# Fitting an antibody to a charged edge of a dehydratase

How do you grip a protein surface where acids and bases sit side by side, with only small greasy patches between them? A charge that suits one neighbour may repel the next. That was the problem posed by a putative pterin-4-alpha-carbinolamine dehydratase from Nocardiopsis flavescens.

The target: MGETVKLTEEQIRDGLTRLDGWELDPEGPVLRRTLRLVGFPEAVSLVNTVAQAAEQAGHHPDIDIRYDTVHLALATHSEGAVTEKDMALAARIDELVPQG

The starting antibody Fv, numbered sequentially along each chain: VH: EVQLVQSGAEVKKPGASVKVSCKASGYSSTSYIIHWVRQAPGQGLEWMGRINLYSGGTNYAQKFQGRVTMTRDTSISTAYMELSRLRSDDTAVYYCARAGFDYWGQGTLVTVSS VL: QSVLTQPPSVSEAPRQRVTISCSGSSSNIGEMSVHWYQQLPGKAPKLLIYYNNKRPAGVSDRFSGSKSGTSASLAISGLQSEDEADYYCAAYDYILNGKVFGGGTKLTVL

Nothing here was measured: the complexes were predicted, and effects on binding were judged from those models.

At the outset, VH lay against the target's helical Thr17 and Arg18 and the loop carrying Asp20. VL reached from the helix at Glu9, across the loop at Glu23, to the strand residues Thr34, Arg36 and Thr69. Each step edited the best design so far, the parent sequence.

## Step 1: VH 99, VL 51 and 94

Changing VH alanine 99 to arginine, VL tyrosine 51 to histidine and VL tyrosine 94 to lysine likely made a far looser binder. Ala99 had rested on target Thr17, Tyr51 on Leu16, Glu23 and Leu24, and Tyr94 on Thr34 and Thr69. No reliable pose emerged, so blame could not be apportioned.

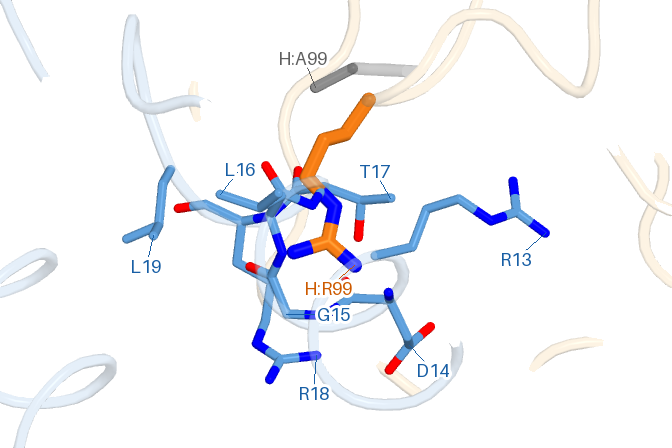
VH alanine 99 to arginine, overlaid on the earlier pose near target Leu16, Thr17 and Arg18, with the old side chain gray, the new orange and the target blue. In every panel, a dashed line is a polar contact in that particular model; the description keeps to bonds found in a majority of the models.

## Step 2: VH 32 and 33

VH tyrosine 32 to phenylalanine, with VH isoleucine 33 to phenylalanine, seemed binding-neutral in the prediction. Phe32 only grazed target Thr17 and Arg18, where tyrosine had packed. Phe33 still lay against Arg18, Leu19 and Asp20 and kept the backbone hydrogen bond to Thr17, which needs no particular side chain. The parent sequence stayed.

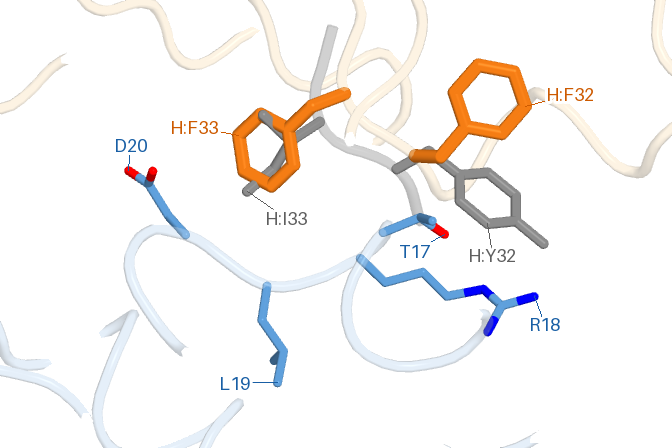
Phenylalanine replacing VH Tyr32 and Ile33, beside target Thr17 through Asp20.

## Step 3: VH 52 and 98

Introducing VH asparagine 52 to glutamine and VH arginine 98 to glutamine brought a predicted decline in binding. Yet position 52 still brushed target Arg18, position 98 still met Thr17, and VH Ser31 gained packing against Arg18. The contacts did not explain the loss, and both edits were dropped.

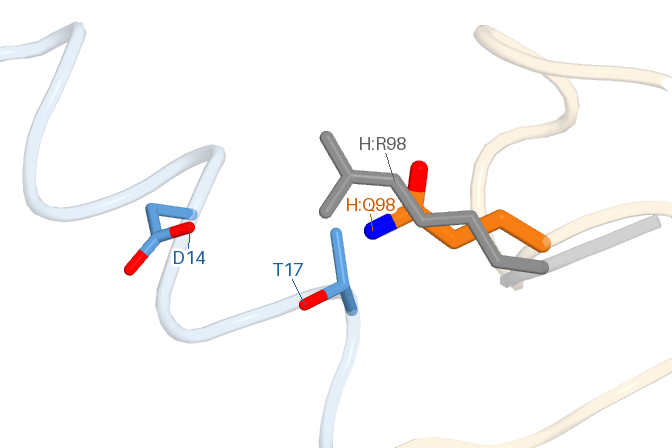
VH arginine 98 to glutamine, near target Asp14 and Thr17.

## Step 4: VH 98, VL 94

With VH arginine 98 to alanine and VL tyrosine 94 to histidine, binding would probably have been badly compromised. The model found no convincing placement. Both side chains shrank, perhaps withdrawing support from target Thr17 and from Thr34 and Thr69 at once.

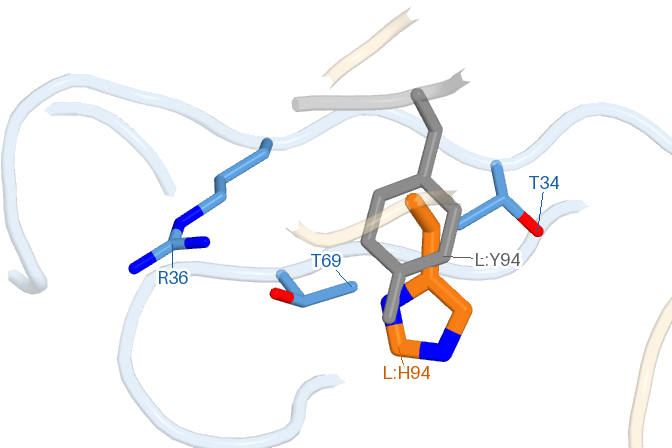
VL tyrosine 94 to histidine, with target Thr34, Arg36 and Thr69.

## Step 5: VH 31, VL 32

VH serine 31 to glutamate and VL methionine 32 to arginine sent predicted binding sharply down. Ser31 had skimmed target Arg18, and Met32 had lain against Glu23. On paper both new charges complemented their neighbours, but no trustworthy complex formed. A nearby opposite charge did not guarantee a salt bridge.

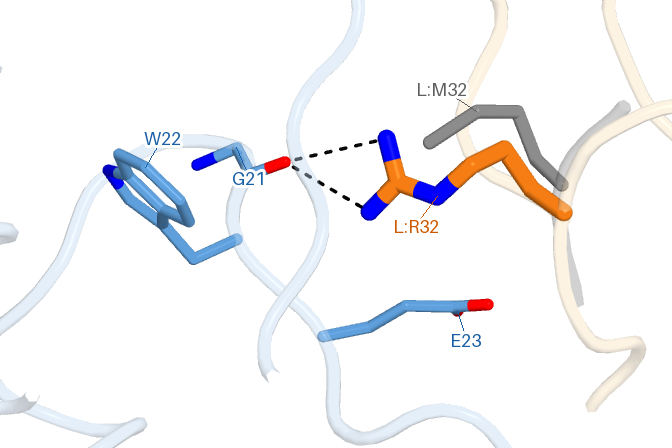
VL methionine 32 to arginine, beside target Gly21, Trp22 and Glu23.

## Step 6: VH 58, VL 94 and 95

VH threonine 58 to phenylalanine, VL tyrosine 94 to tryptophan and VL isoleucine 95 to aspartate likely loosened binding greatly. Thr58 had hardly reached target Gln99, whereas Tyr94 and Ile95 had covered the strands, Ile95 against Arg36. Trading that nonpolar cover for a bigger ring and an acid may have been costly, but the pose was too uncertain to tell.

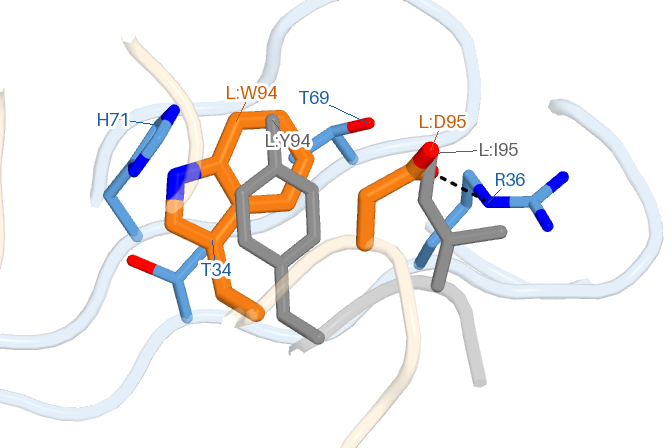
VL tyrosine 94 to tryptophan and isoleucine 95 to aspartate, facing target Thr34, Arg36, Thr69 and His71.

## Step 7: VH 102, VL 94

VH aspartate 102 to asparagine, with VL tyrosine 94 to lysine, seemed to hurt modelled binding severely. The first edit removed the charge that had paired with target Arg13; the second swapped a ring for a cation near Arg36. Either could explain why the pose became unreliable.

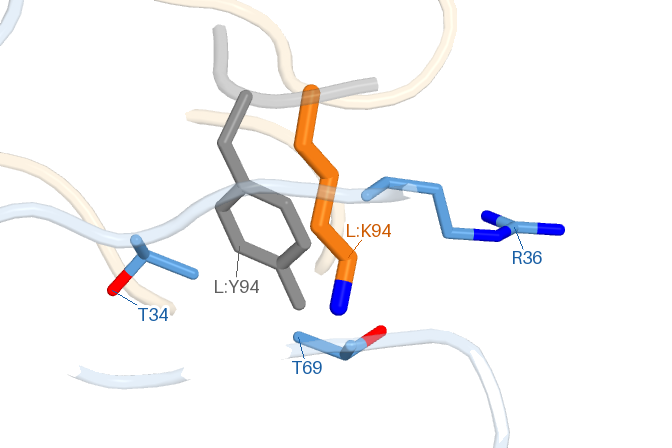
VL tyrosine 94 to lysine, overlaid on the earlier pose by target Thr34, Arg36 and Thr69.

## Step 8: VL 50 and 94

VL tyrosine 50 to tryptophan and VL tyrosine 94 to histidine produced a steep predicted decline. Framework Tyr50 had leaned on target Arg13, and Tyr94 on the strands. Again no dependable pose appeared. Tyr94 was a recurring suspect, though it had never been changed alone.

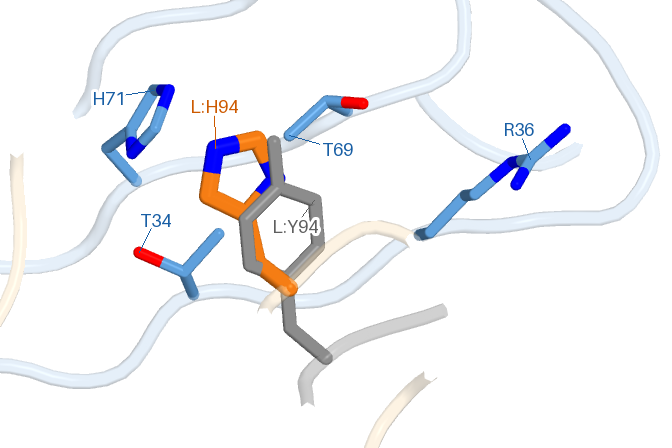
VL tyrosine 94 to histidine, near target Thr34, Arg36, Thr69 and His71.

## Step 9: VL 51 and 95

With VL tyrosine 51 to arginine and VL isoleucine 95 to valine, binding would probably have been much weaker. Valine shortened the side chain that had met target Arg36, while arginine put a charge where a ring had covered Leu16 and Leu24. That looked the harsher edit, though the unresolved pose could not confirm it. The starting design remained the parent sequence.

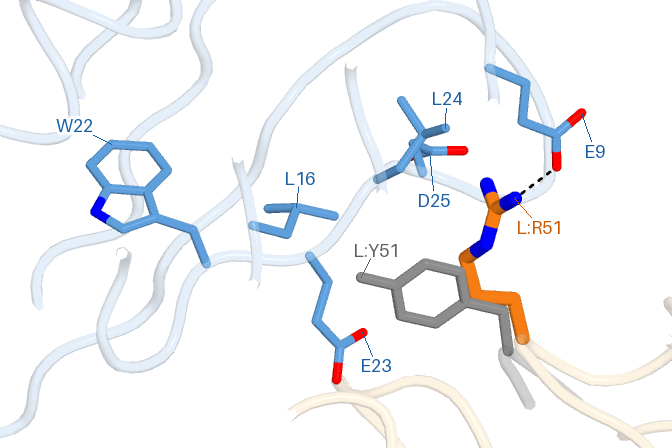
VL tyrosine 51 to arginine, among target Glu9, Leu16, Glu23 and Leu24.

## Step 10: VH 100, VL 92

VH glycine 100 to glutamine and VL tyrosine 92 to arginine moved predicted binding up. Arg92 kept tyrosine's contact with target Gly21 and added a salt bridge to Asp20, despite the like charge of Arg33 nearby. Gln100 lightly touched Arg13, Leu16 and Thr17, where glycine had made no stable contact. VH Tyr32 gained a backbone hydrogen bond to Thr17, while VH Arg98 lost its packing there. Either edit could have helped, and both entered the parent sequence.

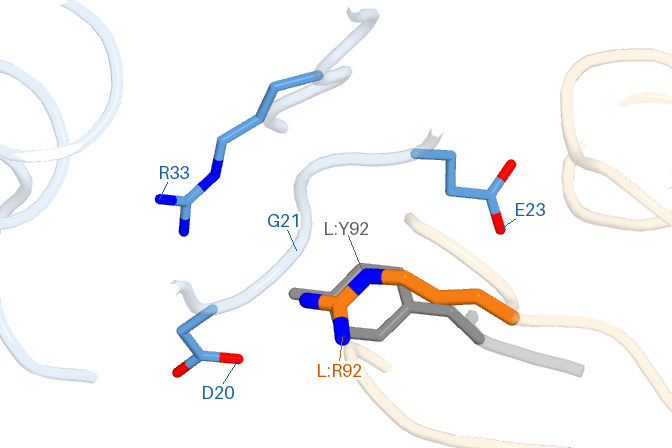
VL tyrosine 92 to arginine, with target Asp20, Gly21, Glu23 and Arg33.

## Step 11: VH 31 and 32

VH serine 31 to glycine and VH tyrosine 32 to serine likely made a tighter binder. Both small residues merely skimmed target Thr17 and Arg18. However, the backbone bond to Thr17 passed from position 32 to VH Ile33, which regained packing on Arg18, and VH Arg98 returned to Thr17. Less bulk perhaps let the loop settle against the helix. Both edits were kept.

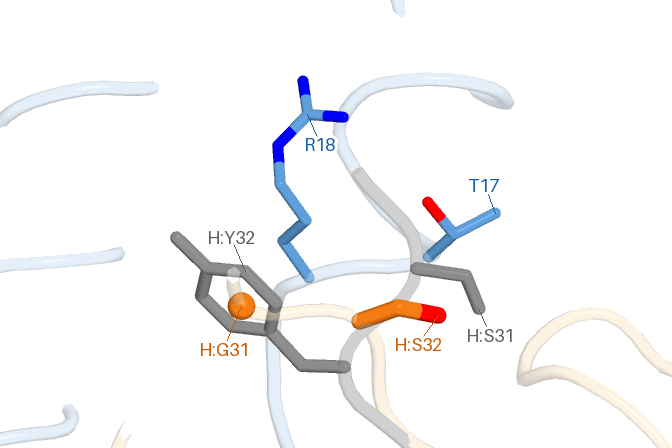
VH serine 31 to glycine and tyrosine 32 to serine, beside target Thr17 and Arg18.

## Step 12: VL 50, 51 and 54

VL tyrosine 50 to histidine, tyrosine 51 to leucine and lysine 54 to glutamate seemed very harmful in the prediction. Tyr50 had been hydrogen-bonded to target Glu9, Lys54 had formed a salt bridge with it, and Tyr51 had covered Leu24. Reversing the charge plausibly repelled Glu9, but there was no credible pose to inspect. The parent sequence stood.

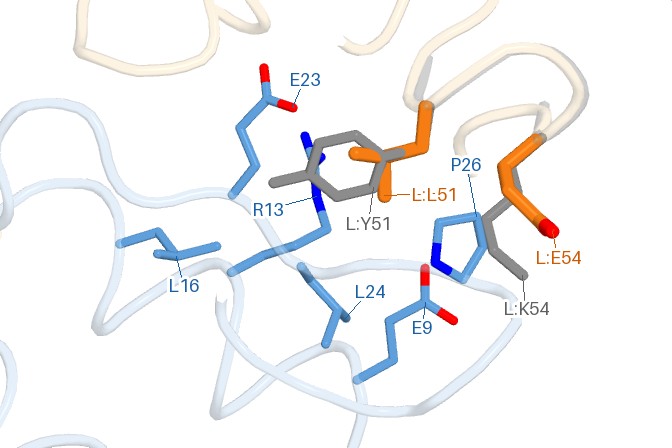
VL tyrosine 51 to leucine and lysine 54 to glutamate, overlaid on the earlier pose near target Glu9, Leu24 and Pro26.

## Step 13: VH 27 and 32, VL 33

VH tyrosine 27 to glutamine, VH serine 32 to phenylalanine and VL serine 33 to threonine gave a predicted improvement. Thr33 preserved both of serine's hydrogen bonds to target Glu23 and, with an extra methyl group, added packing against Glu23 and Pro26. Phe32 and VH Gln100 now pressed on Thr17, and Gln27 brushed Asp14 and Arg18. Smallness at VH 32 was evidently not required. All three edits were carried forward, sharing the credit.

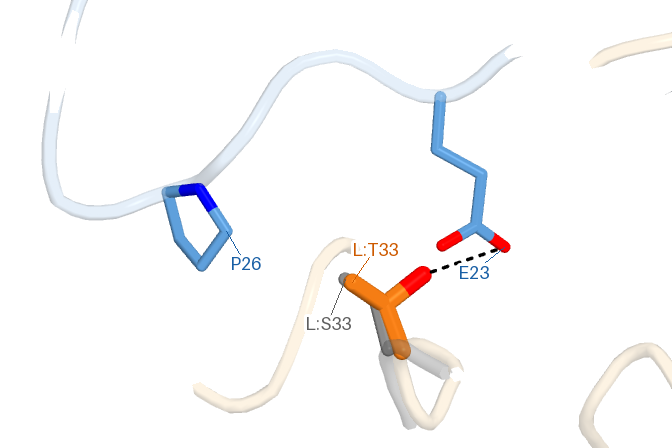
VL serine 33 to threonine, against target Glu23 and Pro26.

## Step 14: VH 50 and 99

With VH arginine 50 to histidine and VH alanine 99 to glycine, binding would probably have been about the same. His50 exchanged a salt bridge to target Asp20 for a hydrogen bond, and Gly99 largely let go of Thr17. A new bond from VH Asn52 to the Arg18 backbone may have compensated. Neither edit was retained.

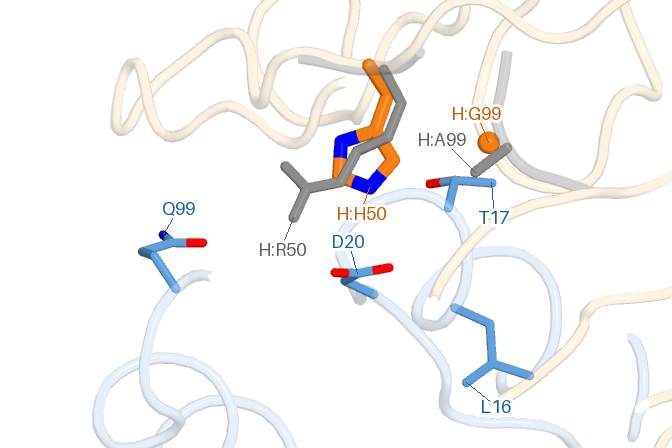
VH arginine 50 to histidine and alanine 99 to glycine, near target Leu16, Thr17 and Asp20.

## Step 15: VH 100, VL 32

VH glutamine 100 to glycine and VL methionine 32 to lysine took predicted binding far down. Lys32 still met target Glu23 and added a hydrogen bond to Thr34, as VL Glu31 did to His71. But glycine surrendered Gln100's hydrogen bond to Arg13 and its packing on Arg13, Leu16 and Thr17. That loss was the likelier cause, although the other variant with a cation at VL 32 had also fared badly. Both edits were discarded.

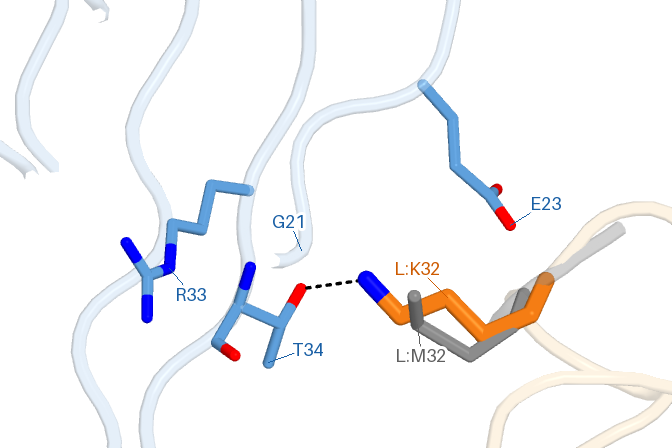
VL methionine 32 to lysine, with target Gly21, Glu23, Arg33 and Thr34.

## Step 16: VH 99, VL 51

VH alanine 99 to isoleucine and VL tyrosine 51 to glutamate likely made a much looser binder. Ile99 still touched target Thr17, but Glu51 abandoned Leu24 and sat near Glu9, acid beside acid. VL Tyr50 lost its hydrogen bond to Glu9, VL Lys54 its packing there, and VH Gln100 its contact with Leu16. Repulsion plausibly disturbed the patch, and the parent sequence was unchanged.

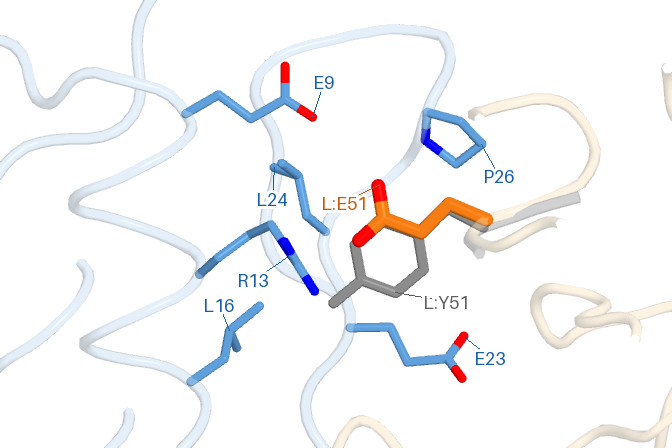
VL tyrosine 51 to glutamate, among target Glu9, Arg13, Leu16 and Leu24.

## What the target wanted

The best design came from step 13: VH: EVQLVQSGAEVKKPGASVKVSCKASGQSSTGFIIHWVRQAPGQGLEWMGRINLYSGGTNYAQKFQGRVTMTRDTSISTAYMELSRLRSDDTAVYYCARAQFDYWGQGTLVTVSS VL: QSVLTQPPSVSEAPRQRVTISCSGSSSNIGEMTVHWYQQLPGKAPKLLIYYNNKRPAGVSDRFSGSKSGTSASLAISGLQSEDEADYYCAARDYILNGKVFGGGTKLTVL

It carried VH Gln27, Gly31, Phe32 and Gln100 with VL Thr33 and Arg92. Its modelled interface was confident, and its predicted binding far better than at the start.

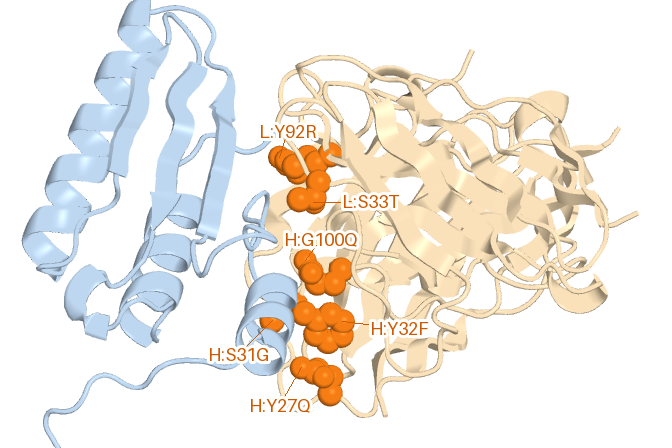
The whole final complex, target pale blue and binder pale orange, with side chains changed from the start as orange spheres.

Because edits always came in groups, each preference was an inference. Along the target's helix, the predictions favored glutamine at VH 100 to reach Arg13, Leu16 and Thr17, and a backbone hydrogen bond from VH 33 to Thr17. VH 32 tolerated several sizes.

For the target's acids, they favored cations and hydrogen-bond donors: VL Tyr50 and Lys54 at Glu9, VL Thr33 at Glu23, and VL Arg92 at Asp20 alongside arginine or histidine at VH 50. Between these, they favored uncharged cover, with VL Met32 on Glu23, Tyr51 on Leu24, and Tyr94 and Ile95 on the strands.

The models argued against acids near Glu9, cations at VL 32, a return to glycine at VH 100, and replacing VL Tyr51 or Tyr94.